# Mutating a minibinder against UreE

The target is the urease accessory protein UreE from Tissierellia.

Target sequence: MNKLIIEKIIGNVFDINEENLTINWLNMPYDHAHKKIQRFEYDGIDLGLKLSEEDRQRGLKHGDIIYRENNVVYAINIEELECLKLSMDEAKSFVNLAYIIGNRHAKLYWSEDGESLITPYEKTLEDMLKTVEGIKMDKVMAKLLPKNNLMAILPQGQVVDHHSHDHDHDHDHNHHHHHHE

Starting binder sequence: SEKVEQAESLVTQAEEASQAAEAAVAELDPSDPEAVAAIEAMEEHIESLFEQLEEVVQQLDPEDQLEIAQQALGALFLFYLFRKPFRRKLRAKQ

The predicted pose of the binder on its target:
């Protein structure tokens, strides 16, 4: 079994203009894009990805090439998941949607075709959104692409959860501390 | 306050650009490649304004972030209002 360690993203399949490329897609859940360390398997090849801090902050994008051998590229495929596809024609409906999404710390994205909004499916979210006048909903399988993330410009609420991110180094333990009054 | 004013300016720019794009989409002949390209350029410009807004918002205090996010909802809706029919017209051309 071949094991490879990758530390750099070398391009994106949608940015290169080369003929006769073979693209080997590496499946990744949409919410793994900012992980420092990931492993992928393809046809017996074991690919370990260790992102630089710059690349981790950027996050993996759909089509990012992490490894290349001649005309074969190994690229990130952001997996589809079950989503609610949402549309509305009135500002009141959109504001109510955004409020509900923000309060639940849910995600909101443009659909890939740009015609609608999508959010990961949750039954309780579906039930809540049914109470909002003017929202049309459908269940679809869709990709949540980082470039389409609407919540990137909206705060998703204050998360007082410093403890969930302290996983590695002991010389810097103040990250687990939070203030209780 | 200077960062809040910068963020508010970016929101206003995104709103104005989205309204201009909406008017252009209303008159769009989707078989006209120059008209399509012009609206795609407006779309890219507005996306850049939202990217700049994100950078500024991350520098704000939490209370200011919330205030700007509420203002940004209007701009996002205007962007949605033109993008949806624009993309629909392009797909219908196929």
């Amino acid at each position: 079994m071949n094991k490879l360690i990758i530390e750099k993203i070398i391009g994106n399949v949608f940015d290169i203009n080369e003929e006769n490329l073979t693209i080997n897609w590496l499946n990744m859940p949409y919410d793994h894009a900012h992980k420092k360390i990931q492993r992928f398997e393809y046809d017996g090849i074991d690919l370990g990805l260790k992102l630089s801090e710059e690349d981790r902050q950027r996050g993996l994008k759909h089509g990012d090439i992490i490894y290349r051998e001649n005309n074969v590229v190994y690229a990130i495929n952001i997996e589809e998941l079950e989503c609610l596809k949402l549309s509305m024609d009135e500002a009141k409906s959109f504001v109510n949607l955004a409020y509900i999404i923000g309060n639940r710390h849910a995600k909101l994205y443009w659909s890939e075709d740009g015609e609608s909004l999508i959010t990961p499916y949750e039954k309780t979210l579906e039930d809540m959104l049914k109470t909002v006048e003017g929202i049309k909903m459908d269940k679809v399988m869709a990709k949540l692409l980082p470039k389409n993330n609407l919540m990137a410009i909206l705060p998703q609420g204050q998360v007082v959860d410093h403890h969930s991110h302290d996983h590695d180094h002991d010389h810097d333990h103040n990250h687990h501390h939070h203030h209780h009054e | 306050s200077e960062k809040v004013e910068q963020a508010e300016s970016l929101v206003t720019q995104a709103e104005e650009a989205s309204q201009a794009a909406e008017a252009a989409v209303a008159e769009l002949d989707p078989s006209d490649p120059e008209a399509v390209a012009a609206i795609e350029a407006m779309e890219e410009h507005i996306e850049s304004l939202f990217e700049q807004l994100e950078e500024v918002v991350q520098q704000l205090d939490p209370e200011d972030q919330l205030e700007i996010a509420q203002q940004a909802l209007g701009a996002l809706f205007l962007f949605y209002l033109f993008r949806k029919p624009f993309r629909r017209k392009l797909r219908a051309k196929q």

All structures and outcomes described here are computed predictions, not measurements.

## Round 1: isoleucine in place of Leu76, lysine in place of Phe77

On the binder's third helix, Leu76 rests against target Phe94 and Ile153, while Phe77 covers target Asp89, Glu90, Ala91 and Phe94. Predicted affinity worsens with these mutations, and the starting sequence remains the working design. The variant cannot be placed reliably, but a charged lysine or a β-branched isoleucine may fit poorly beside the target's Phe94.

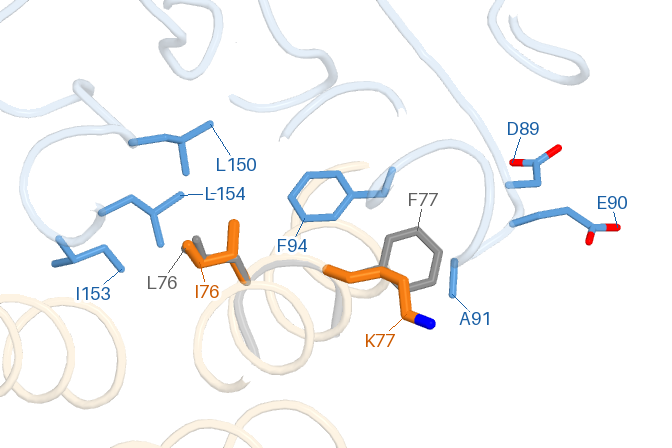
Isoleucine at 76 and lysine at 77 are overlaid on the earlier pose near target Ala91, Phe94 and Ile153, with old side chains gray, new ones orange and target residues blue. Each close-up shows one of several predicted models, with close polar atoms joined by dashes; the text follows the consensus of the predictions, so the two can differ.

## Round 2: isoleucine in place of Leu66, tyrosine in place of Arg91

Binder Leu66 only grazes target Pro155, whereas binder Arg91 forms a salt bridge with target Glu115. Should these mutations be adopted, the target is expected to be held more weakly, so they are dropped. The pose is uncertain, though losing the charge opposite Glu115 is a plausible cost.

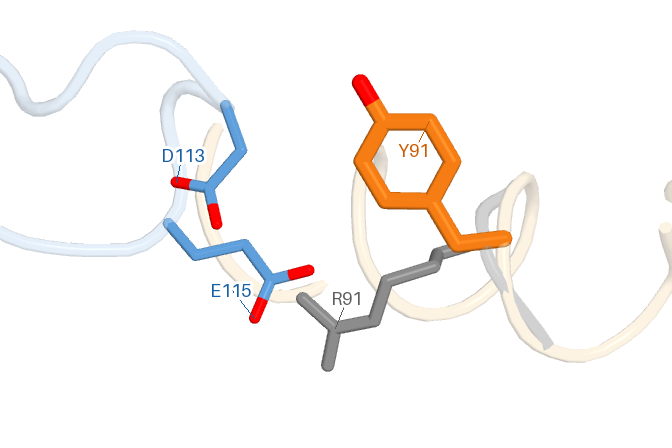
Tyrosine at 91 is overlaid on the earlier pose near target Asp113 and Glu115.

## Round 3: valine in place of Ala72, leucine in place of Tyr80

Binder Ala72 has no stable contact. Binder Tyr80 hydrogen-bonds to the backbone of target Met88 and lies against Met88, Trp110 and Leu117. The computed verdict is reduced binding, and the pair is discarded. No dependable pose emerges, but leucine lacks both the ring and the hydroxyl that seem to suit this site.

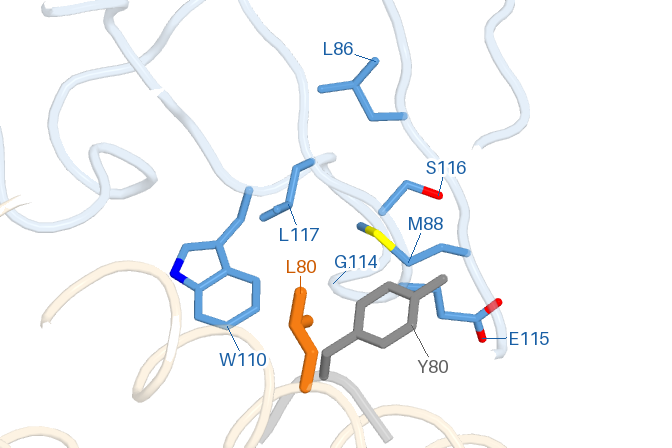
Leucine at 80 is shown with target Met88, Trp110 and Leu117.

## Round 4: arginine in place of Lys84, lysine in place of Arg88

Both binder residues meet acidic target loops: Lys84 pairs with Asp89 and touches Glu115, and Arg88 pairs with Glu115. After the exchange, the binder is predicted to hold on far more tightly, and this becomes the working design.

Arg84 touches target Glu115 and hydrogen-bonds to its backbone, while Lys88 keeps contact without a salt bridge. Arginine's broad guanidinium group may suit the loop backbone, though the contacts hardly explain so large a gain, and neither mutation can claim it alone.

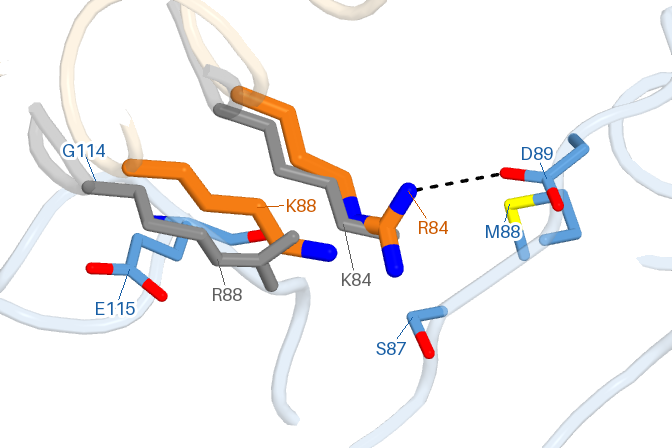
Arginine at 84 and lysine at 88 are shown with target Asp89 and Glu115.

## Round 5: glutamine in place of Arg83, aspartate in place of Lys88

Binder Arg83 lies against target Trp110, and binder Lys88 against target Glu115. Predicted binding is greatly weakened relative to the working design, which stands. The placement is unreliable, but aspartate could repel Glu115, and glutamine cannot offer the indole ring a positive charge.

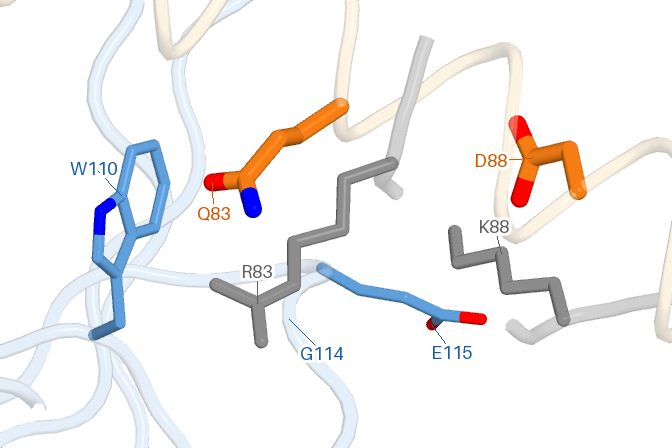
Glutamine at 83 and aspartate at 88 are shown with target Trp110 and Glu115.

## Round 6: glutamine in place of Leu66, proline in place of Ala75

Neither third-helix residue makes lasting contact with the target in the working design. Predicted affinity improves, and both mutations are carried forward.

Gln66 reaches target Pro155 and Gln156, hydrogen-bonding to the latter's backbone. Pro75 stays out of contact, yet binder Ala72 and Leu76 now meet target Met151, and binder Ala69 gains target Ile153 as Leu53 loses it. The new hydrogen bond may help, as may a helix subtly reshaped by proline.

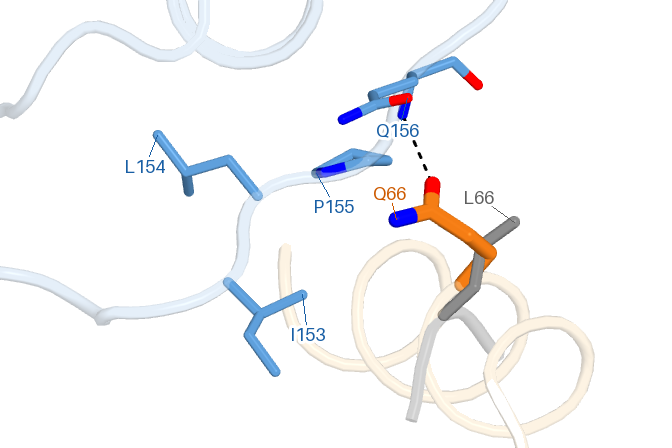
Glutamine at 66 is shown with target Pro155 and Gln156.

## Round 7: valine in place of Tyr80, methionine in place of Arg83

Both binder residues touch target Trp110, and Tyr80 also engages target Met88 and Leu117. With these mutations, the target is expected to be held much more weakly, and they are rejected. The pose is doubtful, but valine, like leucine earlier, probably cannot replace tyrosine's reach and hydrogen bond, and methionine removes the charge beside Trp110.

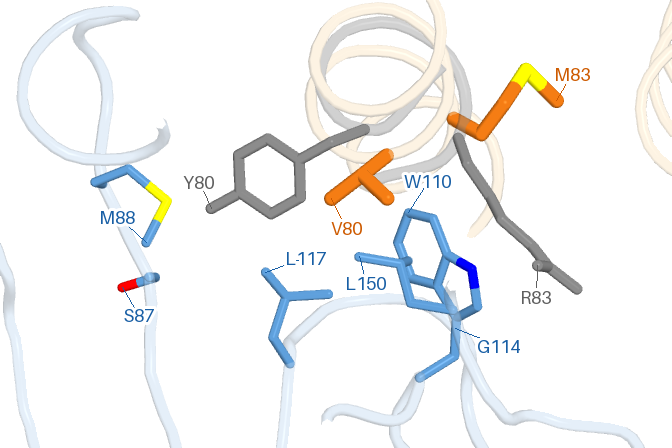
Valine at 80 and methionine at 83 are overlaid on the earlier pose near target Met88, Trp110 and Leu117.

## Round 8: tryptophan in place of Phe77, phenylalanine in place of Arg83

Binder Phe77 covers target Glu90, Ala91 and Phe94, while Arg83 flanks target Trp110. The computed verdict is sharply reduced binding, so the working design is unchanged. With no trustworthy pose, the cause is unclear, although another large loss accompanies the removal of Arg83.

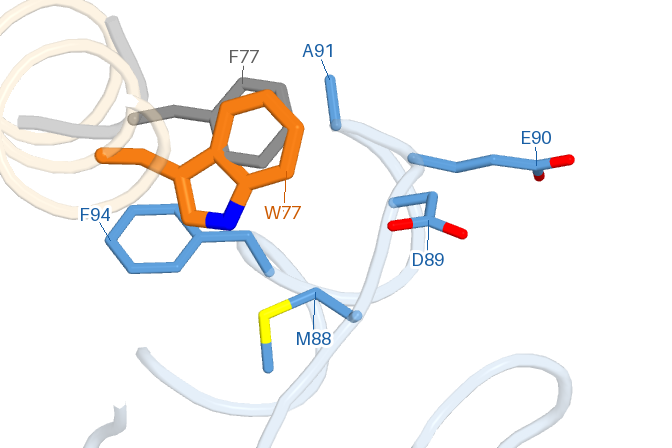
Tryptophan at 77 is overlaid on the earlier pose near target Glu90, Ala91 and Phe94.

## Round 9: isoleucine in place of Leu76, glutamine in place of Phe77

Binder Leu76 now sits against target Phe94 and Met151, with Phe77 alongside on Glu90, Ala91 and Phe94. After these mutations, the modelled binder holds on far more loosely, and neither is kept.

The pose shifts. Ile76 trades target Met151 for Ile153, Gln77 does not reach Glu90, and binder Gln66 loses its target loop. This surface probably prefers an aromatic ring at 77, though isoleucine, shared with round 1, could equally be responsible.

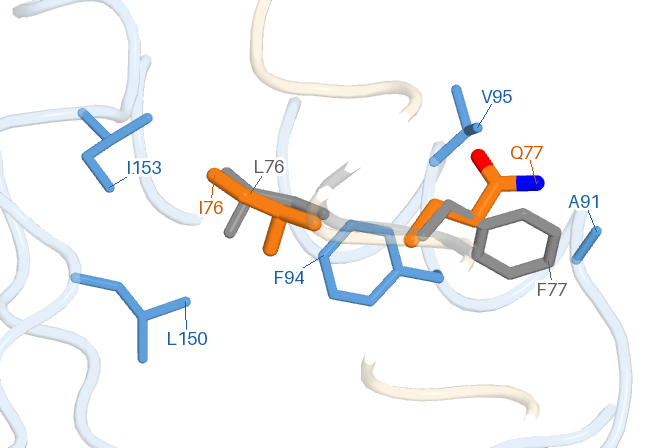
Isoleucine at 76 and glutamine at 77 appear near target Ala91, Phe94 and Ile153, with the old binder overlaid on the new pose.

## Round 10: arginine in place of Ala72, arginine in place of Lys88

Binder Ala72 touches target Met151, and Lys88 touches target Glu115. Predicted binding falls far below that of the working design, which is retained. The structure is uncertain, but arginine at 88 was accommodated in the starting design, so suspicion falls on a bulky charge crowding Met151.

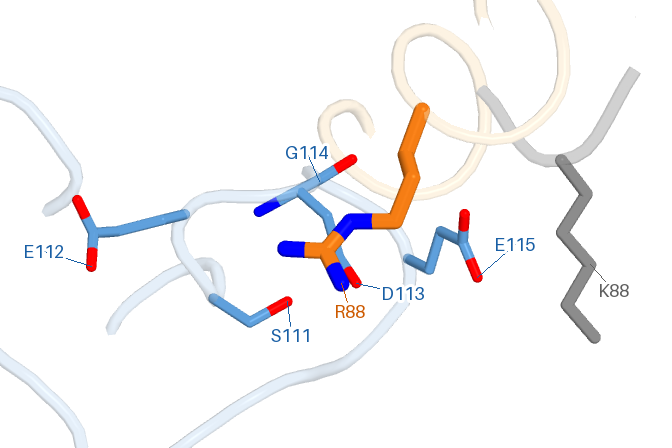
Arginine at 88 is overlaid on the earlier pose near target Asp113 and Glu115.

## Round 11: valine in place of Glu54, tyrosine in place of Arg83

Glu54, on the binder's second helix, contacts target Ala152, while Arg83 meets target Trp110. Predicted affinity worsens greatly, and both mutations are set aside. No pose is convincing. Tyrosine may lack a needed cation–π interaction with Trp110, and valine is a poorer helix former than glutamate.

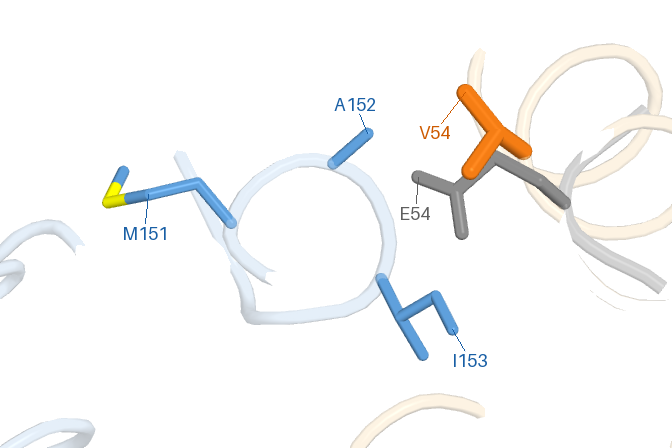
Valine at 54 is shown with target Met151, Ala152 and Ile153.

## Round 12: tryptophan in place of Phe77, arginine in place of Lys88

Binder Phe77 lies on target Glu90, Ala91 and Phe94, and Lys88 on target Glu115. Should the pair be adopted, the target is expected to be held about equally tightly, so the working design stays.

Trp77 extends to target Met88 and Asp89, and Arg88 restores the salt bridge to Glu115, without net benefit. Both seem tolerable, which points toward Phe83 and Arg72 as the liabilities in rounds 8 and 10.

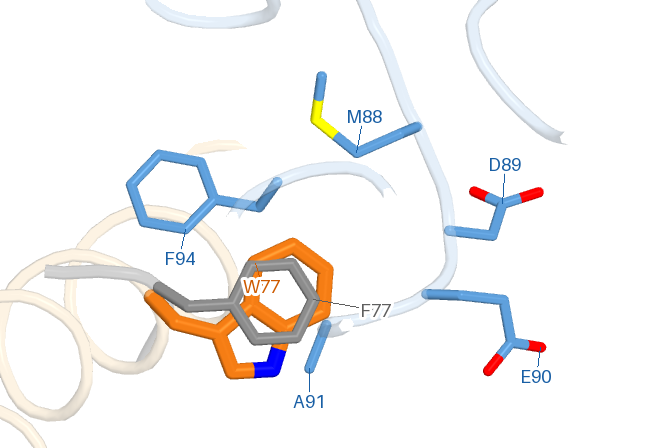
Tryptophan at 77 is shown with target Met88, Asp89, Glu90, Ala91 and Phe94.

## Round 13: isoleucine in place of Glu54, phenylalanine in place of Gln66

Binder Glu54 touches target Ala152, while Gln66 meets target Pro155 and hydrogen-bonds to the Gln156 backbone. The computed verdict is reduced binding, and the pair is not kept.

Ile54 adds contact with target Ile153, but Phe66 retains only Pro155, and binder Ala69, Ala72 and Leu73 each lose some packing. The missing hydrogen bond or the branched residue at 54 may loosen the fit.

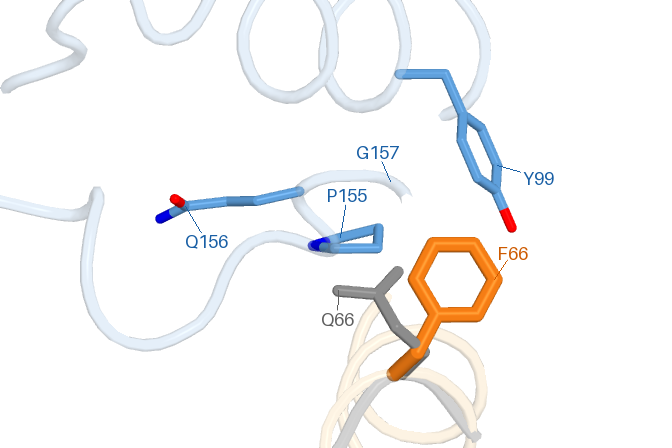
Phenylalanine at 66 appears near target Pro155 and Gln156, with the old binder overlaid on the new pose.

## Round 14: asparagine in place of Pro85, alanine in place of Lys93

Both residues lie toward the end of the binder's third helix, without steady target contacts. After these mutations, the binder is predicted to hold on more tightly, and it becomes the working design.

Neither new residue engages the target. Elsewhere, binder Leu76 gains target Leu150, Phe77 gains Asp89 and Arg83 gains Gly114, while Arg84 loses its hydrogen bond to the Glu115 backbone. The benefit appears indirect, perhaps because removing proline lets the helix settle.

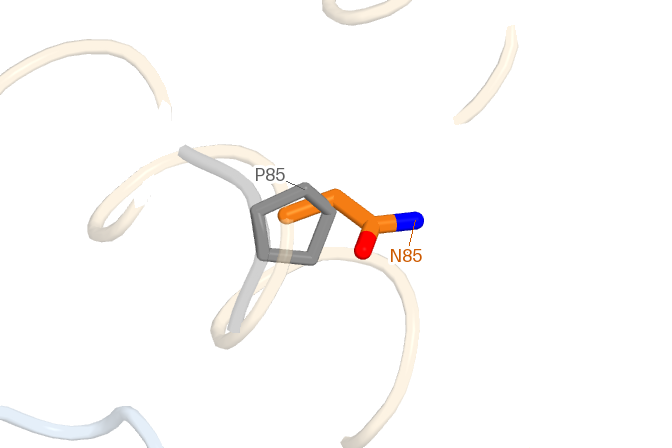
Asparagine at 85 is shown, with no target residue close enough to draw.

## Round 15: tyrosine in place of Gln66, serine in place of Arg84

Binder Gln66 hydrogen-bonds to the backbone of target Gln156. Arg84 now bonds to the target's Met88 backbone, pairs with Asp89 and touches Glu115. Predicted binding is essentially unchanged relative to the working design, which stays.

In a shifted pose, Tyr66 lies against target Pro155 and Gln156 without the hydrogen bond, and Ser84 bonds to the Glu115 backbone. Rearranged packing around target Ile153 may offset the losses, so neither original residue appears indispensable.

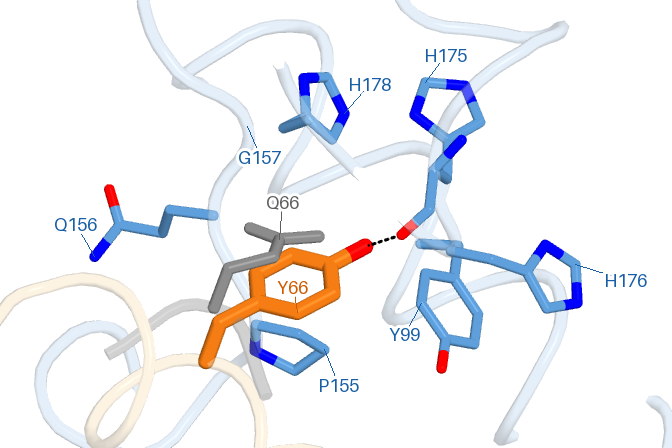
Tyrosine at 66 is shown with target Tyr99, Pro155 and Gln156.

## Round 16: isoleucine in place of Glu54, lysine in place of Arg84

Binder Glu54 contacts target Ala152, and Arg84 engages target Met88, Asp89 and Glu115. Predicted affinity worsens, and the mutations are dropped.

Lys84 preserves arginine's interactions, but Ile54 only brushes target Ala152 and Ile153. The pose shifts, and binder Leu73 loses target Val95. Isoleucine at 54, shared with round 13, is the likelier cause, though it is never tested alone.

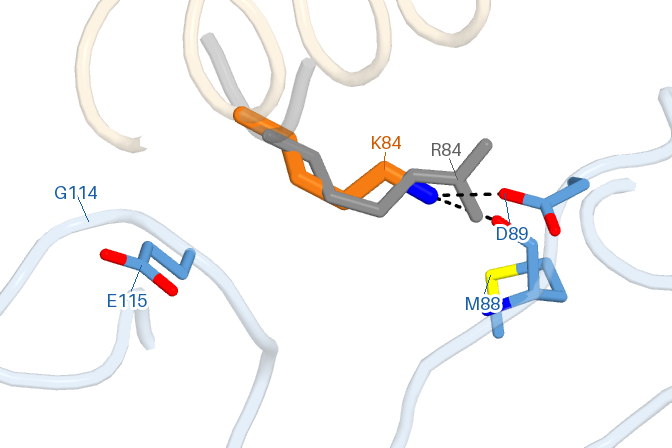
Lysine at 84 is shown with target Met88, Asp89 and Glu115.

## Round 17: phenylalanine in place of Glu67, tryptophan in place of Phe79

Binder Glu67 scarcely reaches target His177, while Phe79 rests on target Trp110. With these mutations, the target is expected to be held about as tightly as before, and the working design is retained.

Phe67 finds no stable partner. Trp79 keeps Trp110 and adds target Leu150, and binder Tyr80 gains target Ser116. The smaller ring probably already supplies the useful packing.

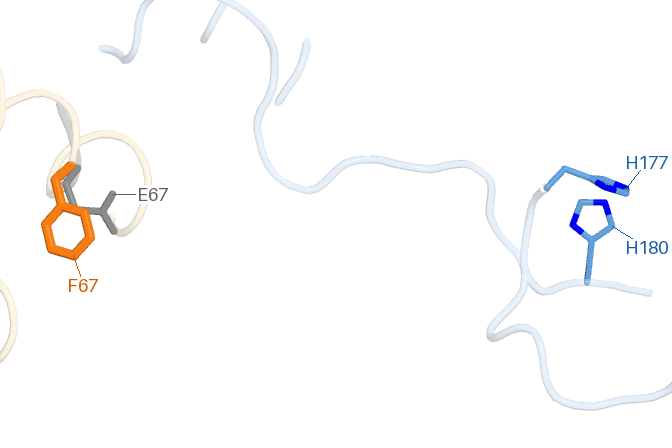
Phenylalanine at 67 is shown with target His177 and His180.

## The final design

The best design is that of round 14, with a confidently modelled interface and much stronger predicted binding than the start. It carries Gln66, Pro75, Arg84, Asn85, Lys88 and Ala93.

Final binder sequence: SEKVEQAESLVTQAEEASQAAEAAVAELDPSDPEAVAAIEAMEEHIESLFEQLEEVVQQLDPEDQQEIAQQALGPLFLFYLFRRNFRKKLRAAQ

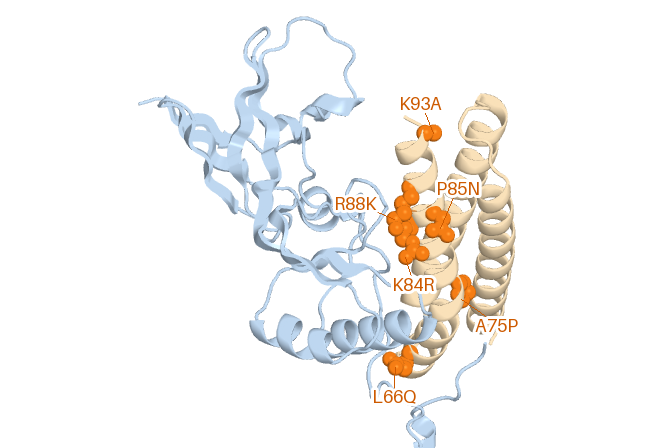
The final complex shows the target in pale blue and the binder in pale orange, with side chains that differ from the start as orange spheres.

## What this target wants from a binder

The predictions favor a binder whose third helix brings hydrophobic side chains to the target's Phe94 helix and neighboring Met151 loop. That means leucines at 73 and 76, a small residue at 72, and phenylalanine or tryptophan at 77. Around target Trp110, they favor an aromatic ring at 79, arginine at 83, and tyrosine at 80, whose hydroxyl can reach the Met88 backbone.

Facing target Asp89 and Glu115, basic residues at binder positions 84, 88 and 91 fare well, although serine at 84 is tolerated alongside Tyr66. At the other end, glutamine at 66 suits the backbone of target Gln156.

The predictions disfavor replacing Tyr80 or Arg83, crowding position 72, placing an acid at 88, using β-branched residues at 54, and combining isoleucine at 76 with a polar residue at 77. Every mutation was tested with a partner, so these individual preferences remain inferences.